Engineer: The target is a DUF3577 domain-containing protein from Pseudomonadota: MTATTTQNTDHFNLHVNGVGYLNRVRWVETKSNGRKAQPFLACSISALRGNSEQPDYTYFDLRVSGSEAIQMVEQLMVDVDAQRKVVLSFRIGDIYPHLYMRDIRDDRGNRTNGREPAALIKGRLLLINSISIDGENVY

The starting minibinder is: MNFYEFQEKLLAASRKIVKENPGNPDEIKHKVKQAFYSLLDETGSAGQFVPPGSPGFAEDKIYQEFKELLKKNGLSDLAEILSQ

Predicted complex (target, then binder):
Amino acid sequence: MTATTTQNTDHFNLHVNGVGYLNRVRWVETKSNGRKAQPFLACSISALRGNSEQPDYTYFDLRVSGSEAIQMVEQLMVDVDAQRKVVLSFRIGDIYPHLYMRDIRDDRGNRTNGREPAALIKGRLLLINSISIDGENVY
Amino acid sequence: MNFYEFQEKLLAASRKIVKENPGNPDEIKHKVKQAFYSLLDETGSAGQFVPPGSPGFAEDKIYQEFKELLKKNGLSDLAEILSQ
């Protein structure tokens, strides 16, 4: 018996689809109200944007969501750690801007008393449609 | 700039700085840190992923990842200098 009925929970489909470079795959430990919470898998994607001859990038800082995506990204950790170029076609969801203040640094790389606003886009990596490693399609 | 280009530029800059400043670990450390943060700014957002209860500035994590990158690429002595 393979009762694989996944309870579909209705979610709003705030999705971004694209192609980009996978990096910074790591397990992140969390605490909730001072208690240790279950760790989650995180990654970064440099998503290709604009003209293919002069591409620009949109950077995503992501939590990997869903057992299938987690399994795939975890298997890719070894390739990312080996400095291989991993390219995904992906679906990202639930994006939002994360605002923070970062230190302004002097010519020696030391923090000054100055700080400036910065932003990154956070979200969830929901689905991987294809994988290329060093130019070779592997999924 | 994607993260792989970031890594390649950072390694290239690190090798150049070490070559140009023989016997001067303080100057090497200074220039490598400067290159690291300058290149990090160019990525526009190598920031942190901070869920509730998770510690971490992405800059500190990326800096530690940079030291590991150096070790993997034959620059362990530089990684040692940066840890002092």

Analyst: All structures and outcomes here are computational predictions about the interface, not measurements.

Engineer: What's the predicted binding outcome of E65F+L69D?

Analyst: A large reduction. Binder E65 forms a salt bridge with target R24, and L69 rests against target Q83. The candidate cannot be placed reliably, perhaps because phenylalanine cannot pair charges and aspartate offers less nonpolar surface.

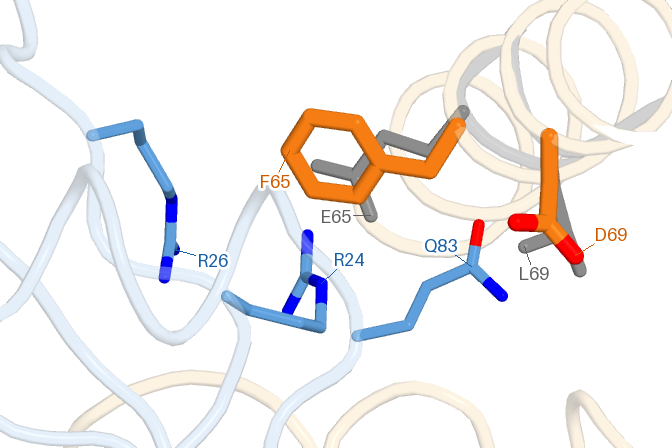
E65F+L69D near target R24, R26 and Q83, with old side chains gray, new ones orange and target residues blue. Here and below, any dashes link polar atoms that lie close in one sampled model; the text follows the consensus of the predictions, so the two can differ.

Engineer: Suppose Q48L+E65D were present. Would the modelled binder be poorer?

Analyst: Yes, poorer, with an uncertain pose. Binder Q48 reaches target K122 through its backbone, which leucine retains. Aspartate keeps E65's charge but may be too short for target R24.

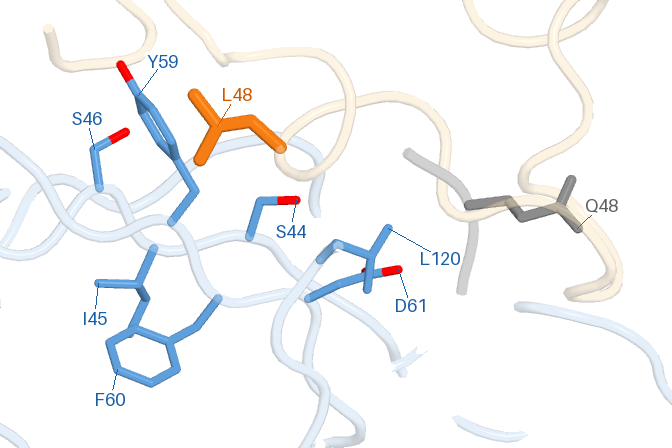
Q48L overlaid near target Y59, D61 and L120.

Engineer: After P51D+G53D, is the binder predicted to attach better?

Analyst: Yes, better, and this becomes the reference. Position 51 trades a light touch on target T30 for light touches on V28 and D61. D53 lies against target F40, where glycine had no steady partner. Binder K33 gains a hydrogen bond to target N110, although Y4 loses one to target V86.

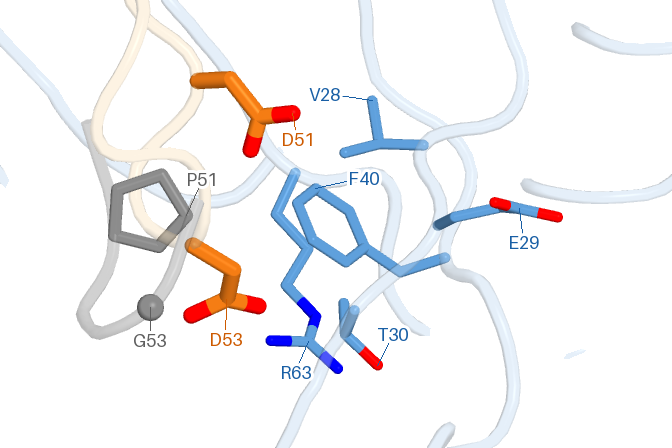
P51D+G53D near target V28, T30 and F40.

Engineer: Does K33R+F49M+V50K+K72L cost us any predicted binding?

Analyst: Yes, a great deal. In the reference, K33 and K72 hydrogen-bond to target N110 and the D81 backbone, while F49 and V50 lean on target R24 and L120. No dependable pose remains to show which replacement matters.

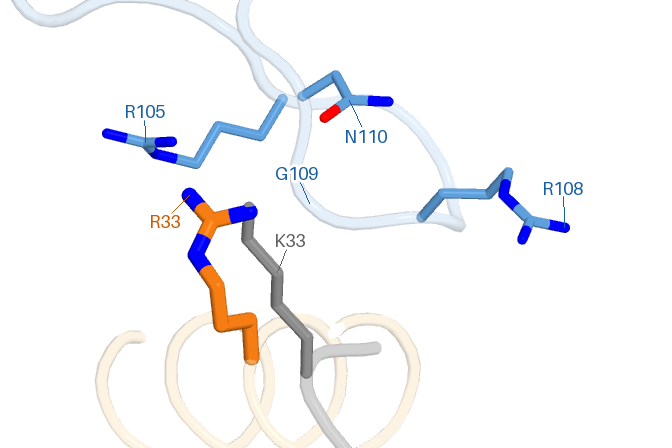
K33R near target R105, G109 and N110.

Engineer: How would N2W+A46N change the modelled interaction?

Analyst: It would weaken it greatly, leaving the placement unclear. A46 has no steady partner, but N2 nestles against target Y21 and Y57, hydrogen-bonding to Y57. Tryptophan may be too bulky to reproduce that fit.

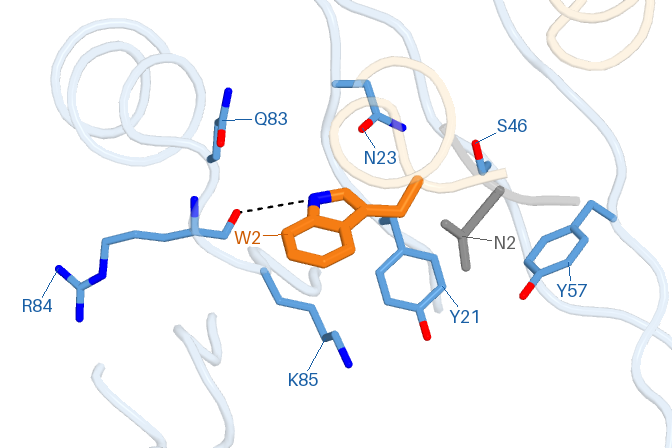
N2W near target Y21 and Y57.

Engineer: What's the predicted outcome of Q34K+Q48R+P55E?

Analyst: An improvement, so all three carry forward. R48 lies against target R102, which glutamine only grazed, despite their like charges. K34 gives up glutamine's hydrogen bond to the target D107 backbone, position 55 stays unengaged, and binder Y4 gains contact with target L22. These contacts don't clearly explain the gain.

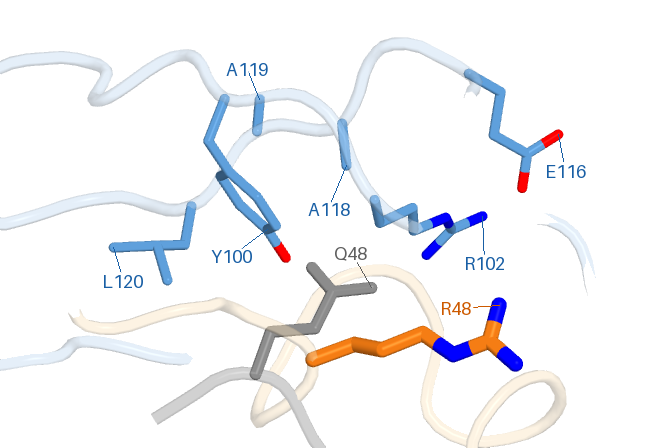
Q48R near target Y100, R102 and L120.

Engineer: With K34R+D51S+F57T+D77E, would we expect a poorer binder?

Analyst: Yes, much poorer. R34 sits closer against target D107, but positions 51 and 57 lose their faint contacts with target V28 and R111, and 77 remains unengaged. Binder E8 also loses its salt bridge to target K85.

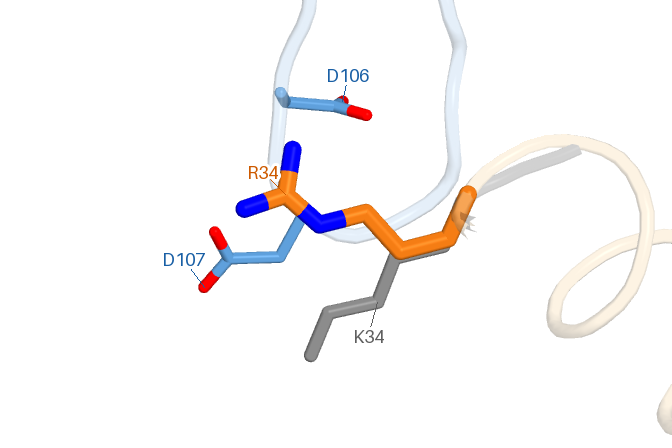
K34R near target D106 and D107.

Engineer: Does the modelled binder attach better after G56E+A58I?

Analyst: No, less well. Neither original residue has a steady partner, and only I58 finds one, target Y100. Meanwhile binder M1 and K33 lose hydrogen bonds to target Y59 and N110, which may outweigh the added packing.

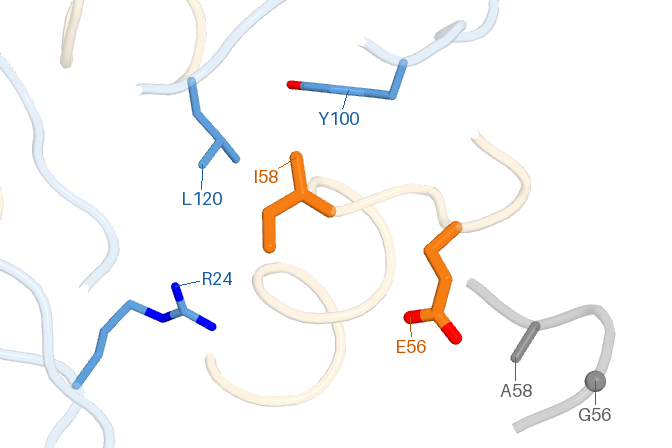
A58I+G56E near target R24, Y100 and L120.

Engineer: Is there a predicted binding cost to D41Y+S45A+A46G+V50D?

Analyst: No, it gains binding and becomes the reference. Y41 presses against target R102, which aspartate only brushed, and A45 takes over from A46 against target Y59. Where valine skimmed target Y100, D50 forms a salt bridge with target R26, despite nearby D61. The pose shifts, letting the G47 and R48 backbones hydrogen-bond to target Y100 and H98. Glycine's flexibility may help, but no replacement is isolated.

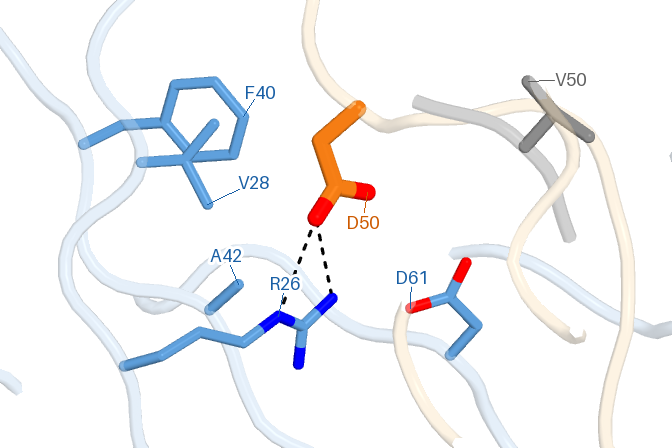
V50D near target R26, V28 and D61.

Engineer: How is H30R+K34E+A45S+P52S expected to change the interaction?

Analyst: It would weaken it sharply. Binder H30 hydrogen-bonds to target R108; arginine loses that bonding and brings like charges together. E34 still touches target D107, now acid against acid. S45 loosens the contact with target Y59, while position 52 still only grazes target K31.

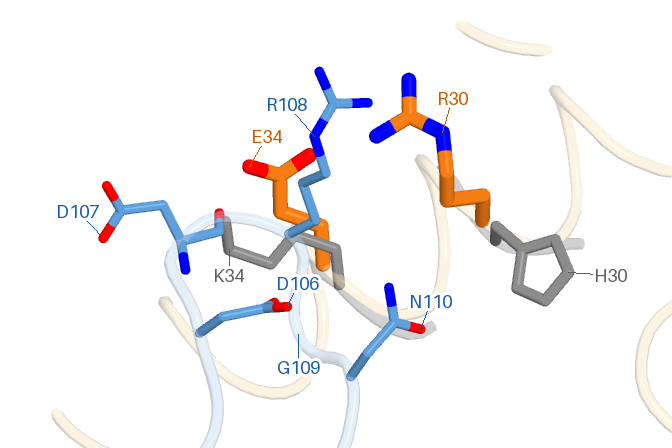
H30R+K34E near target D107 and R108.

Engineer: What binding outcome is computed for E5Y+Y41K+E65R?

Analyst: A large reduction, with no trustworthy pose. E5 only grazes target Y57, but Y41 and E65 engage target R102 and R24. Positive side chains facing those arginines plausibly repel them.

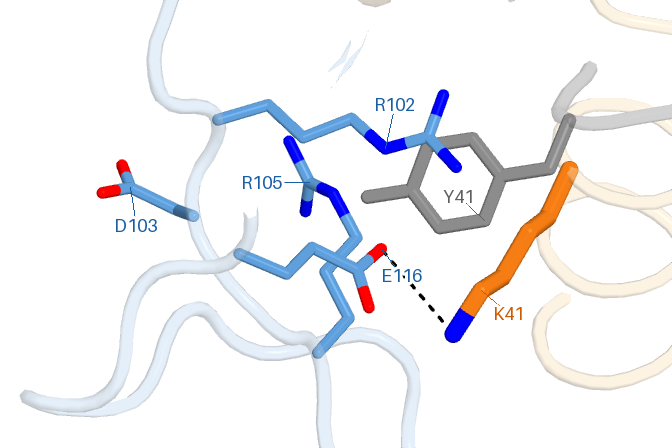
Y41K near target R102, D103 and R105.

Engineer: Suppose we had Y37F+A45R. Is the predicted binder poorer?

Analyst: Yes, poorer. F37 still lies against target R105 but lacks the hydroxyl that hydrogen-bonded to it. R45 leaves target Y59, and the backbone bonds from binder G47 and R48 disappear, suggesting that a long side chain unsettles this loop.

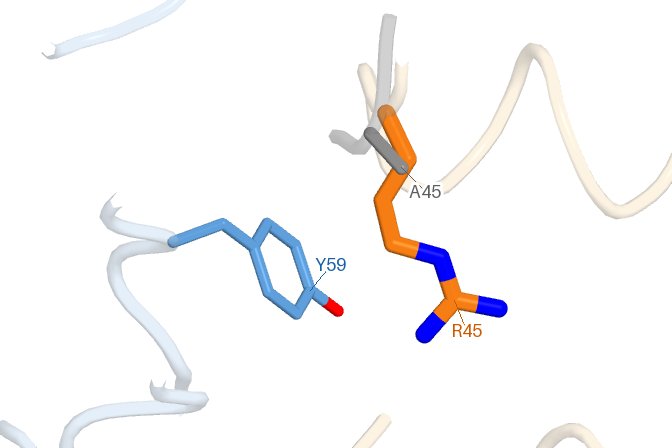
A45R near target Y59.

Engineer: Is attachment predicted to be better after E8D+Y41F?

Analyst: No, it is worse. Position 8 still skims target K85, the ring at 41 still meets target R102, and binder Q7 even gains a hydrogen bond to target N23. The contacts don't explain this decline.

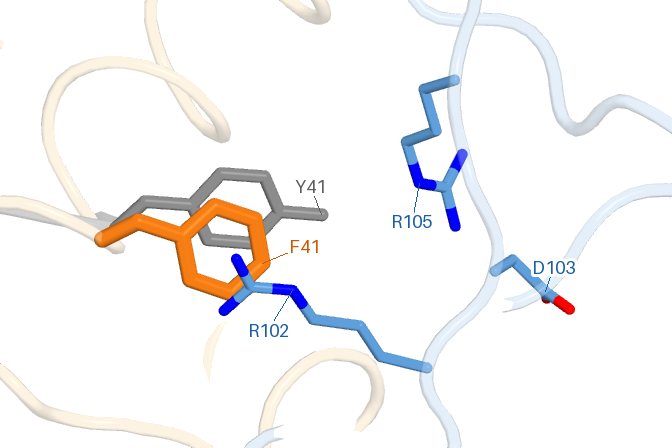
Y41F near target R102, D103 and R105.

Engineer: Does Q7E+H30R+N73L cost any modelled binding?

Analyst: Yes, a lot. R30 again swaps hydrogen bonding to target R108 for likely repulsion, and leucine cannot make N73's hydrogen bond to target Q83. Position 7 merely moves its light contact from target N23 to Q83.

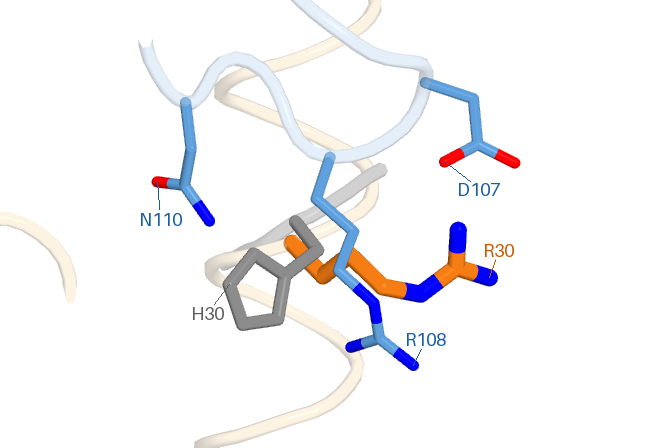
H30R near target D107, R108 and N110.

Engineer: How would K34S+L69Q change the predicted interaction?

Analyst: It would weaken it. Both positions add hydrogen bonds, S34 to the target D107 backbone and Q69 to target Q83. But binder E59 and K72 lose theirs to target Y100 and D81, so the local gains may be offset elsewhere.

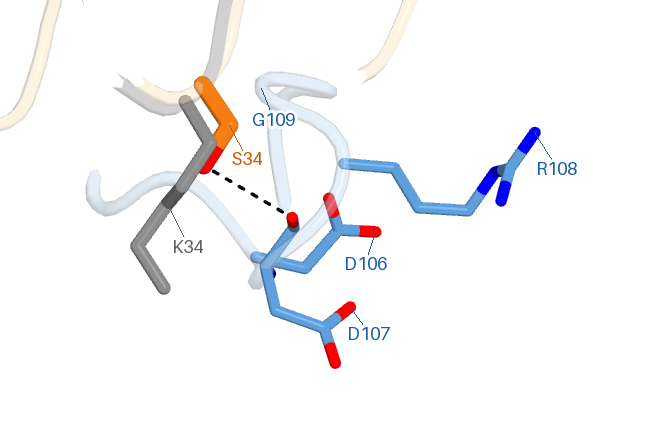
K34S near target D107 and R108.

Engineer: What's the modelled outcome of K33L+R48L+D51S+K61E?

Analyst: A large reduction. L33 cannot hydrogen-bond to target N110, the backbone at 48 switches from target H98 to K122, and S51 leaves target T30. Position 61 still only brushes target R24. Binder G47 and F57 also release target Y100, suggesting a displaced loop.

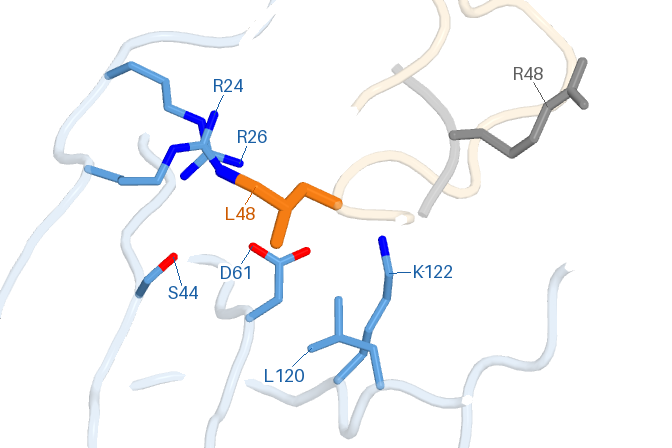
R48L near target D61, L120 and K122.

Engineer: Would N2W+D51H+F57G make the modelled binder poorer?

Analyst: Yes, much poorer. W2 touches target Y57 but loses asparagine's hydrogen bond and its contact with target Y21. H51 stays against target T30, while glycine removes the ring that covered target Y100 and M101.

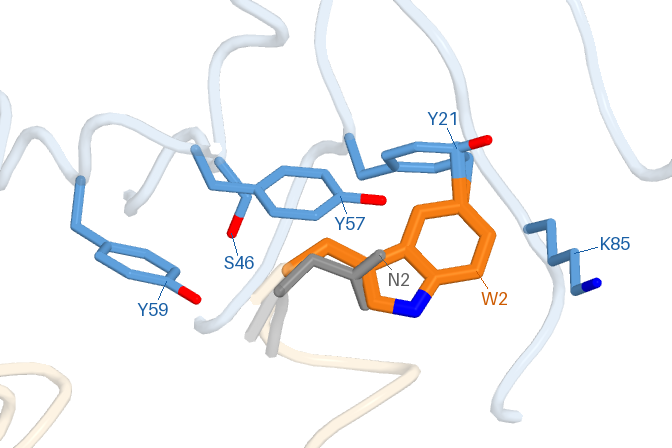
N2W near target Y21, Y57 and Y59.

Engineer: After F3H+E8Q+E27R+T43R, should we expect better attachment?

Analyst: No, far worse, and the pose is unresolved. E8 and T43 only skim the target, but F3 fits against target N23, R24 and Y59, and E27 pairs with target R108. A more polar ring and a reversed charge could each hurt.

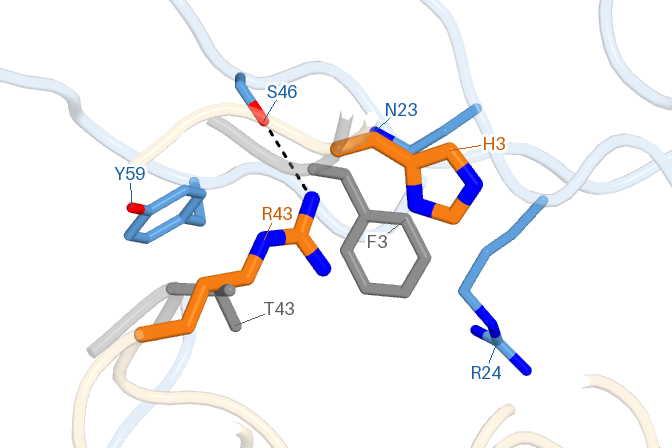
F3H+T43R near target N23, R24 and Y59.

Engineer: Does G46S+R48M+F57S carry a predicted cost in binding?

Analyst: Yes, a large one. S46 gains a hydrogen bond to target Y100, which glycine only brushed, but binder G47 and E59 lose theirs. M48 leaves target H98, and S57 loses phenylalanine's contacts with target Y100 and M101.

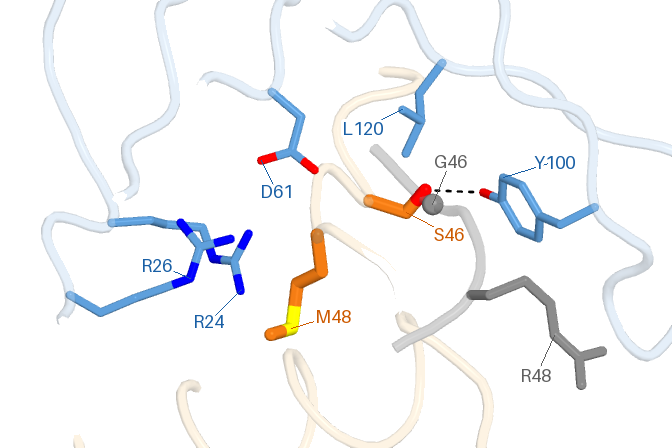
R48M+G46S near target D61, Y100 and L120.

Engineer: Which design is best overall?

Analyst: The reference combining P51D+G53D, Q34K+Q48R+P55E and D41Y+S45A+A46G+V50D. It is predicted to bind far better than the start, with a confidently modelled interface: MNFYEFQEKLLAASRKIVKENPGNPDEIKHKVKKAFYSLLYETGAGGRFDDPDSEGFAEDKIYQEFKELLKKNGLSDLAEILSQ

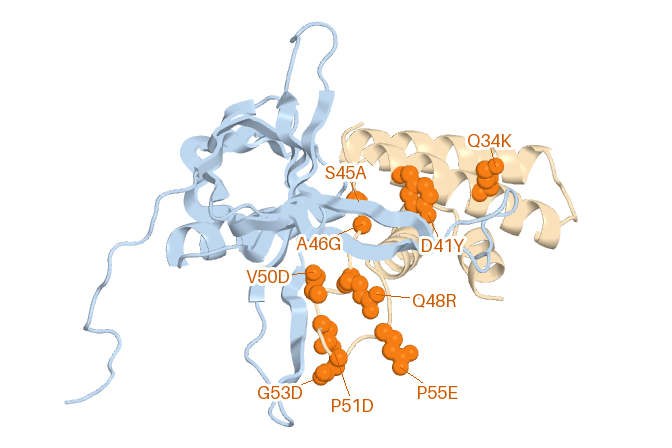
The final complex, with the target pale blue, the binder pale orange and changed side chains as orange spheres.

Engineer: What does this target want from a binder?

Analyst: Replacements came in groups, so individual preferences are inferences. The predictions favor acids facing the target's arginines: binder E27 at R108, D50 at R26, D60 at R111 and E65 at R24. They favor aromatic rings too: binder F3 against target N23, R24 and Y59, Y37 against R105, Y41 against R102, and F57 against Y100 and M101.

Hydrogen-bonding side chains suit binder N2, H30, K33 and N73, which reach target Y57, R108, N110 and Q83. In the binder's loop, small residues at 45 and 46 with arginine at 48 accompany backbone bonds to target Y100 and H98.

The predictions argue against positive charges at binder positions 27, 30, 41 and 65, tryptophan at 2, small residues at 57, and adding a local contact at the expense of the loop's existing hydrogen bonds.